The target is large ribosomal subunit protein uL23 from Onion yellows phytoplasma.

Target sequence: MNKYYDLVKAPIITELTNKLIERQNKYTFKVAKTANKVEIKKALESIFQVKVLSVNTRNVLPQFKRKGKFEGYTSGYKKAICKVAPGQKIEILANE

Starting antibody Fv, numbered sequentially along each chain: VH: EVKLEESGGGLVQPGGSMKLSCAASGFPFSKHLMDWVRQSPEKGLEWVAEILSKVNNYATNYAESVKGRFTISRDDSRSVVYLQMNNLKPEDTGIYYCTGSEAGYWGQGTTLTVSS VL: DIVLTQSPASLAVSLGQRATISCRASESLIEDDVNDLNWFQQKAGQPPKFLIYAASHLQSGVPARFSGSGSGTDFSLIIHPVEEDDTAVYFCQQDLSDPLTFGGGTKLEIK

In silico complex, binder last:
Amino acid sequence: MNKYYDLVKAPIITELTNKLIERQNKYTFKVAKTANKVEIKKALESIFQVKVLSVNTRNVLPQFKRKGKFEGYTSGYKKAICKVAPGQKIEILANE
Amino acid sequence: EVKLEESGGGLVQPGGSMKLSCAASGFPFSKHLMDWVRQSPEKGLEWVAEILSKVNNYATNYAESVKGRFTISRDDSRSVVYLQMNNLKPEDTGIYYCTGSEAGYWGQGTTLTVSS
Amino acid sequence: DIVLTQSPASLAVSLGQRATISCRASESLIEDDVNDLNWFQQKAGQPPKFLIYAASHLQSGVPARFSGSGSGTDFSLIIHPVEEDDTAVYFCQQDLSDPLTFGGGTKLEIK
Repeated sequence: MNKYYDLVKAPIITELTNKLIERQNKYTFKVAKTANKVEIKKALESIFQVKVLSVNTRNVLPQFKRKGKFEGYTSGYKKAICKVAPGQKIEILANE
Repeated sequence: EVKLEESGGGLVQPGGSMKLSCAASGFPFSKHLMDWVRQSPEKGLEWVAEILSKVNNYATNYAESVKGRFTISRDDSRSVVYLQMNNLKPEDTGIYYCTGSEAGYWGQGTTLTVSS
Repeated sequence: DIVLTQSPASLAVSLGQRATISCRASESLIEDDVNDLNWFQQKAGQPPKFLIYAASHLQSGVPARFSGSGSGTDFSLIIHPVEEDDTAVYFCQQDLSDPLTFGGGTKLEIK
């Protein structure tokens, strides 16, 4: 169980990812940079007790940001977009 | 157990209006996208409209054949989705189902007949 | 719009035998190694019932005698062995792109 939480870090919640959940039953997570699709699928299925149909991963590179006189880079990360079987849900929108 | 129960169908003349309701229970209705799908002998099963949850600002989408005439809405406090249908045409005749699209659950349907 | 063409329009199958229903899509339904093709069963006087998702995965509570196969544009629903309770119309449905579209249906009768 702890090994799966080392792979799956946090849900990514944005206007776009909320639409993916409702329209396509796809959930987006920040995952360990070393994780592969098979590991992520197993981790999500174990953590959330759902069937994961597919996993797509992308590396999100560090991005330069400037706000006023301050400059810096965002941290890079790996994201995973995971399609879940119809009728199954992952509880990530619990703010209500 | 998930339950969806449509109501409000009937006989209406061309150009008329009708409002359908779908009462939902057994799932977290307020967090789910809801759809209307209709069925006729001539066209089979057709998707009609969708409405997203509050998180997605209750955004709506419509089939081209009903845009401008139909309005989908929802009341999360009552767990009901509605379909307001205006300027009805004979081609709108059919059985109207509400669905929780991701769950694959369908109500029993309510029949709309548009005929003079 | 993605057109789904089912064949045959109807078939009669003896009790205990195999029924095969085809669905052909006007374009590939593959998305990220998943085929976005579902199957529904509709018995007379009832709403459609969800049978199979992602071309080959059985919905919970669906008997194992139902199975789905195919990929890309060509899909099949297979019922084996056919039972009397299987008399119904069967629909394929794609959820790859808007608008969602359905096949014209295949009526299965037990002879």

All structures and binding effects described here are computed, not measured.

## Step 1: light-chain H57Y

The binder bearing light-chain H57Y is predicted to engage the target about as tightly as the starting design does. In CDR-L2, His57 rests against target Lys51. The larger tyrosine keeps that contact and also reaches target Leu53, but the extra packing brings no evident benefit, so His57 stays.

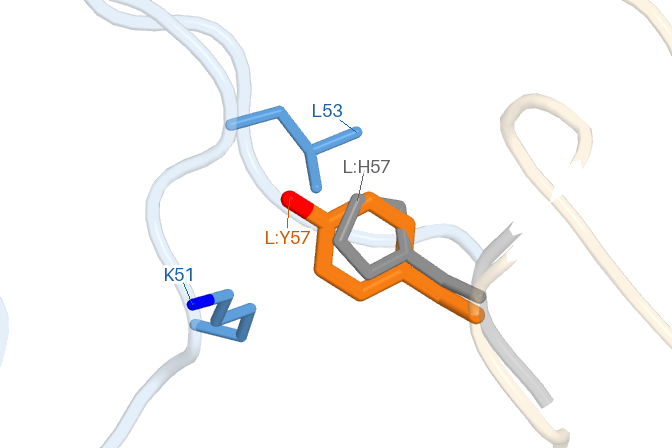
Light-chain H57Y beside target Lys51 and Leu53, with the old side chain in gray, the new one in orange and target residues in blue. Only one of the repeated predictions is pictured each time, with dashes for its possible hydrogen bonds; a bond that most other predictions lack is treated as absent in the text.

## Step 2: heavy-chain H32Y, light-chain D32G

Together, heavy-chain H32Y and light-chain D32G are roughly neutral for predicted affinity. In CDR-H1, His32 only grazes target Glu22 and Lys89, whereas tyrosine settles against Lys89. In CDR-L1, glycine gives up Asp32's salt bridge to target Lys26 and its hydrogen bond and packing with target Asn56. A gain may offset a loss, or neither swap may matter much. Neither is kept.

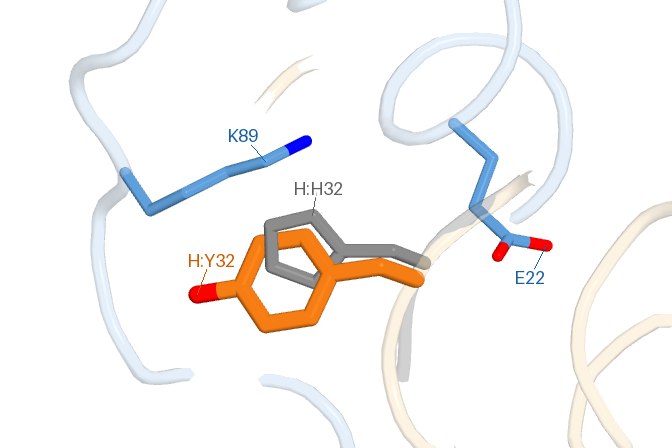
Heavy-chain H32Y with target Glu22 and Lys89.

## Step 3: heavy-chain S53H

Following heavy-chain S53H, the modelled complex is far less stable than with the best design so far. Ser53, in CDR-H2, hydrogen-bonds to target Glu22 through both backbone and side chain. The variant cannot be placed reliably on the target, so its contacts are unknown. A bulky ring probably cannot stand in for the small hydroxyl beside that carboxylate. Ser53 stays.

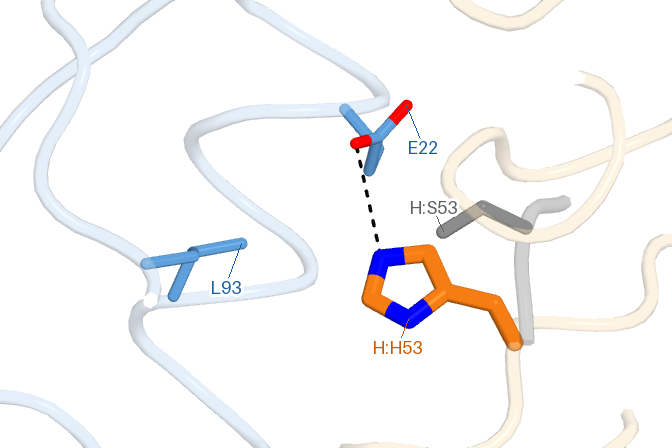
Heavy-chain S53H with target Glu22 and Leu93.

## Step 4: heavy-chain S53I and V55I

With heavy-chain S53I and V55I in place, predicted binding is far weaker than for the best design so far. In the unchanged CDR-H2, Ser53 bonds to target Glu22 and Val55 lies against target Asn18. No dependable arrangement emerges for the variant. Losing the serine hydroxyl is a plausible cause, as in step 3, though V55I may contribute. Both swaps are dropped.

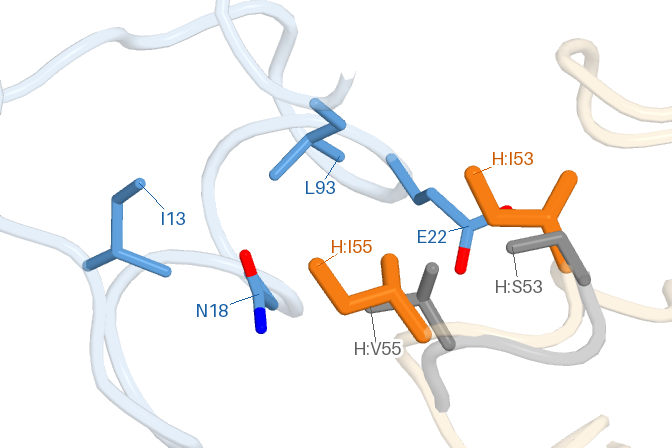
Heavy-chain S53I and V55I laid onto the earlier design's pose, with target Ile13, Asn18, Glu22 and Leu93.

## Step 5: heavy-chain K54E, light-chain Y53L

The binder bearing heavy-chain K54E and light-chain Y53L is expected to engage the target far less tightly than the best design so far. Lys54, in CDR-H2, has no lasting target contact, while the light-chain framework residue Tyr53 covers target Leu53, Ala85 and Pro86. The variant's placement is uncertain. Leucine may cover this nonpolar patch less well than a broad ring, but the charge reversal cannot be ruled out. Neither swap carries forward.

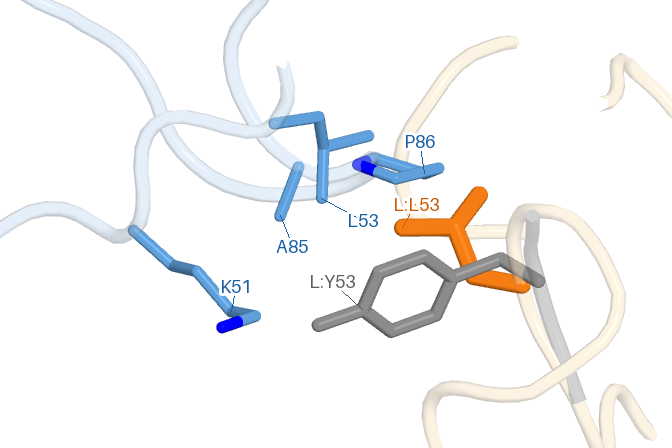
Light-chain Y53L laid onto the earlier design's pose, with target Lys51, Leu53, Ala85 and Pro86.

## Step 6: light-chain A54L

The light-chain A54L swap sharply reduces predicted affinity. Ala54, in CDR-L2, just brushes target Leu53, and the leucine variant has no well-defined position on the target. There may be too little room for a larger side chain here, so alanine stays.

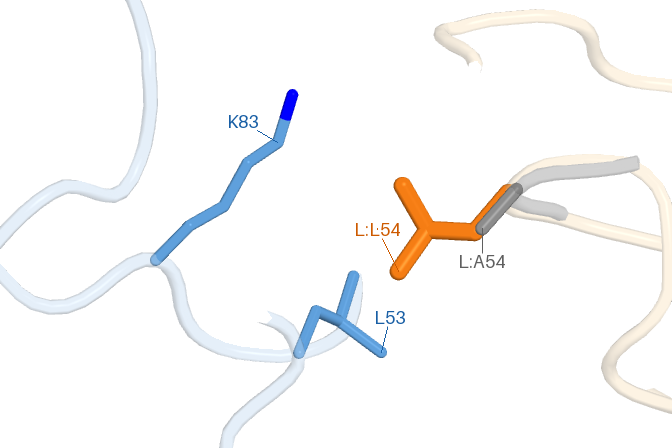
Light-chain A54L laid onto the earlier design's pose, with target Leu53 and Lys83.

## Step 7: light-chain E31L and D36T

Following light-chain E31L and D36T, the complex is computed to be far less stable. In CDR-L1, Glu31 forms salt bridges with target Lys26 and Lys83, and Asp36 also pairs with Lys83. The new contacts cannot be assigned with confidence. The swaps may leave these lysines short of polar partners, though their separate effects are unknown. Both are discarded.

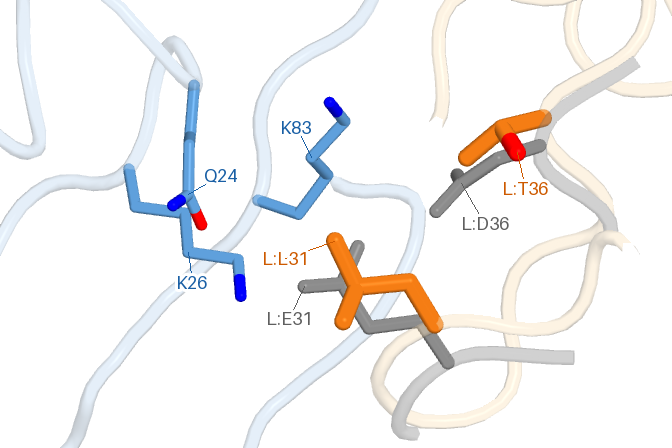
Light-chain E31L and D36T with target Gln24, Lys26 and Lys83.

## Step 8: light-chain D36N

With light-chain D36N in place, predicted binding is stronger than for the best design so far. The salt bridge from Asp36 to target Lys83 becomes a hydrogen bond from a neutral amide. Light-chain Glu31 also loses its bridge to Lys83, and light-chain Val34 comes away from target Ser54. These contacts do not explain the gain. D36N is carried forward.

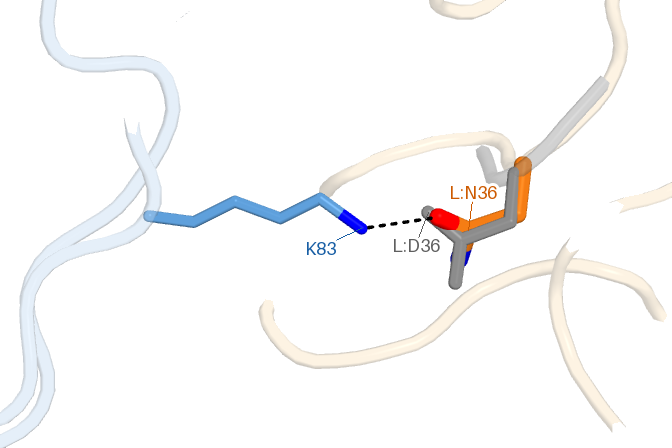
Light-chain D36N with target Lys83.

## Step 9: light-chain I30K

The binder bearing light-chain I30K is predicted to hold the target about as tightly as the best design so far. Neither isoleucine nor lysine makes a sustained target contact from this CDR-L1 position, which probably explains why the added charge matters little. Ile30 stays.

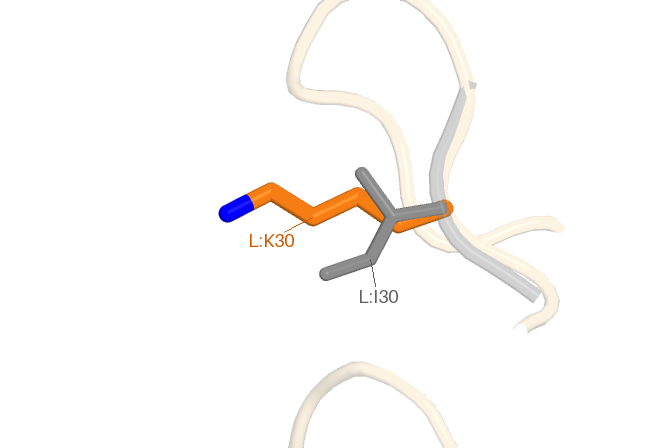
Light-chain I30K, with no target residue close enough to draw.

## Step 10: light-chain A54E

The light-chain A54E swap reduces computed affinity. Where alanine skims target Leu53, glutamate forms a salt bridge with target Lys26, and the binder shifts. New bridges join heavy-chain Asp35 to target Arg23, heavy-chain Glu50 to target Lys19, and light-chain Asp32 to target Arg58. Meanwhile, target Asn18 loses its packing with heavy-chain Val55 and Asn56, and its backbone hydrogen bond to the latter.

As with leucine, a larger residue here seems to disturb how the binder sits, and the added charge pairs apparently do not compensate. Ala54 stays.

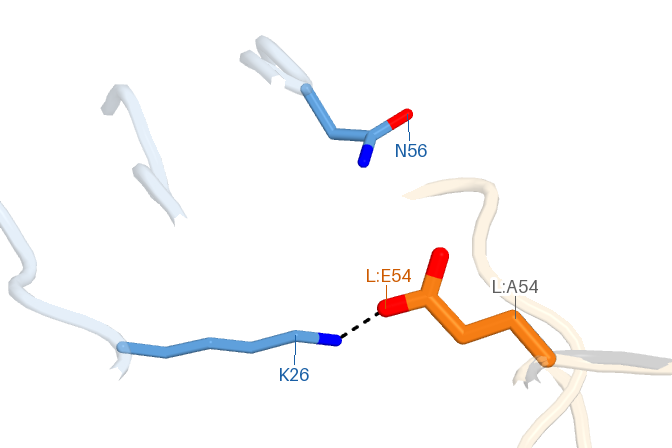
Light-chain A54E with target Lys26 and Asn56, the old binder laid onto the new pose.

## Step 11: heavy-chain V55T

Following heavy-chain V55T, the modelled complex is about equally stable. Val55 at this stage touches target Asn18 and Asn95. Threonine keeps only the Asn18 contact, and heavy-chain Glu102 loses its packing against target Pro86. Threonine's valine-like shape may be enough here, but the swap is not adopted.

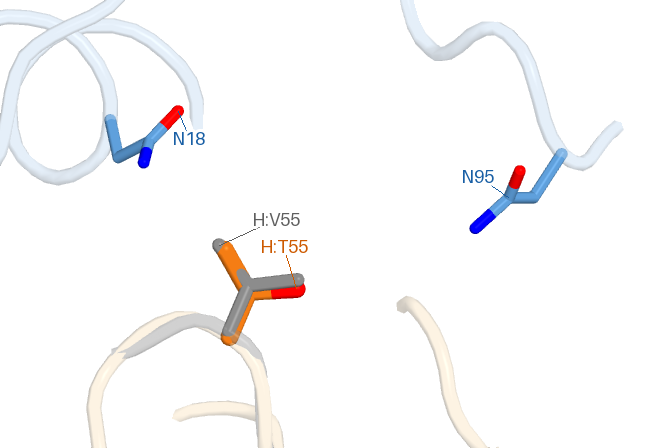
Heavy-chain V55T with target Asn18 and Asn95.

## Step 12: heavy-chain S101D

With heavy-chain S101D in place, binding is expected to be stronger than for the best design so far. Ser101, in CDR-H3, has no regular partner on the target, whereas aspartate forms a salt bridge with target Lys89. Light-chain Val34 regains target Ser54, while light-chain Asp32 loses its bridge to target Lys26 and its hydrogen bond to target Asn56. The new charge pair is the likeliest source of the gain. S101D joins D36N.

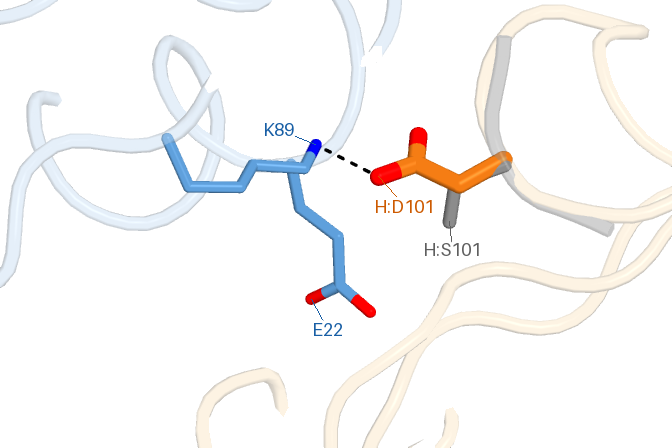
Heavy-chain S101D with target Glu22 and Lys89.

## Step 13: heavy-chain E102R

The binder bearing heavy-chain E102R is predicted to engage the target more tightly than the best design so far. From CDR-H3, Glu102 lies against target Asn25 and Pro86, hydrogen-bonds to the backbone of target Gly87 and pairs with target Lys89. Arginine instead packs against target Arg23 and hydrogen-bonds to its backbone.

This brings positive charges together, so the contacts explain the gain only in part. Heavy-chain Asp101 may already satisfy Lys89, making the glutamate dispensable. E102R is kept.

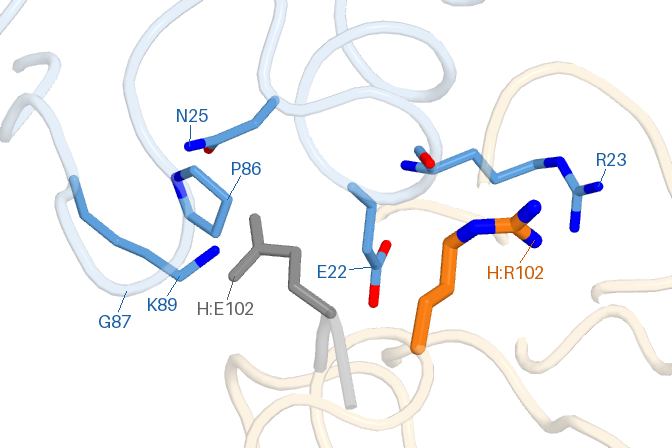
Heavy-chain E102R with target Glu22, Arg23, Asn25, Pro86, Gly87 and Lys89.

## Step 14: light-chain N36E

The light-chain N36E swap is about neutral for predicted affinity. Glutamate turns the hydrogen bond to target Lys83 back into a salt bridge. Light-chain Asp32 regains its bridge to target Lys26, and light-chain His57 trades packing for a hydrogen bond with target Lys51. As in step 8, a charge at this position appears to offer no advantage over the amide. Asn36 stays.

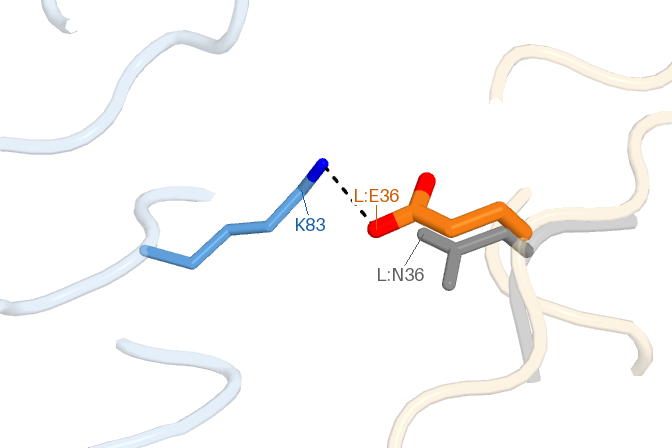
Light-chain N36E with target Lys83.

## Step 15: heavy-chain G104I, light-chain Q59F

Following heavy-chain G104I and light-chain Q59F, the computed complex is more stable. In CDR-H3, Gly104 makes no consistent contact, while isoleucine rests on target Pro86. In CDR-L2, Gln59 and its replacement both only graze that proline. Nonpolar packing by the isoleucine is a plausible explanation, but neither swap is tested alone. Both are kept.

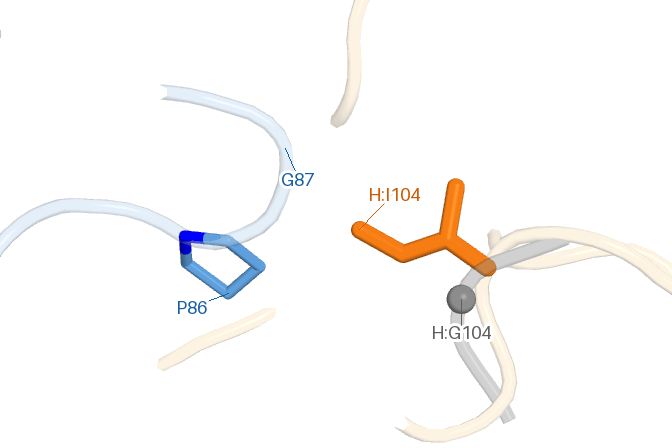
Heavy-chain G104I with target Pro86 and Gly87.

## Step 16: light-chain D32N

With light-chain D32N in place, predicted binding is about the same as for the best design so far. Asp32 now only packs against target Asn56, and the similarly shaped asparagine does likewise, suggesting that the charge is dispensable. Asp32 stays.

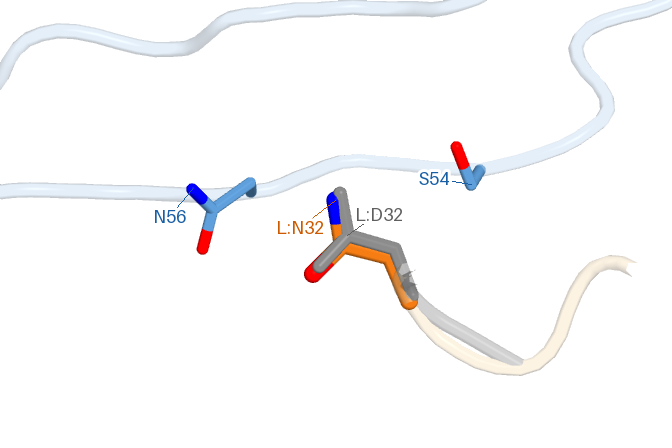
Light-chain D32N with target Ser54 and Asn56.

## Final design

The best design overall carries heavy-chain S101D, E102R and G104I with light-chain D36N and Q59F. It is predicted to bind far better than the starting design, and its interface is modelled with confidence.

Final sequence: VH: EVKLEESGGGLVQPGGSMKLSCAASGFPFSKHLMDWVRQSPEKGLEWVAEILSKVNNYATNYAESVKGRFTISRDDSRSVVYLQMNNLKPEDTGIYYCTGDRAIYWGQGTTLTVSS VL: DIVLTQSPASLAVSLGQRATISCRASESLIEDDVNNLNWFQQKAGQPPKFLIYAASHLFSGVPARFSGSGSGTDFSLIIHPVEEDDTAVYFCQQDLSDPLTFGGGTKLEIK

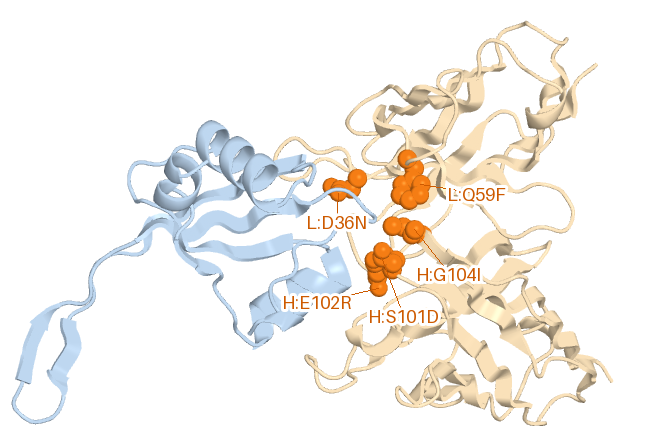
The whole final complex, with the target in pale blue, the binder in pale orange and side chains that differ from the start as orange spheres.

## What this target wants

At the target helix bearing Asn18, Glu22 and Arg23, the predictions favor keeping a small hydrogen-bonding serine at heavy-chain 53, facing Glu22. Valine or threonine serves at heavy-chain 55. Heavy-chain Leu33, Leu52 and Asn56 also line this helix, and heavy-chain Glu50 and light-chain Asp98 pair with Arg23, though no swap tests those residues.

Around target Pro86 and Lys89, the predictions favor aspartate at heavy-chain 101 and, beside it, arginine at 102. They also favor nonpolar side chains near the proline: heavy-chain Ile104 and light-chain Phe59, judged as a pair, and probably the ring of light-chain Tyr53.

Facing target Lys26 and Lys83, the favored design keeps light-chain Glu31 and a polar residue at light-chain 36, where asparagine does better than aspartate and about as well as glutamate. Light-chain 30, 32 and 57 tolerate the swaps tried.

The predictions argue against bulk at heavy-chain 53 or light-chain 54, and against replacing light-chain Glu31 and Asp36 together with leucine and threonine. They also do not reward extra salt bridges that come at the cost of the hold on target Asn18.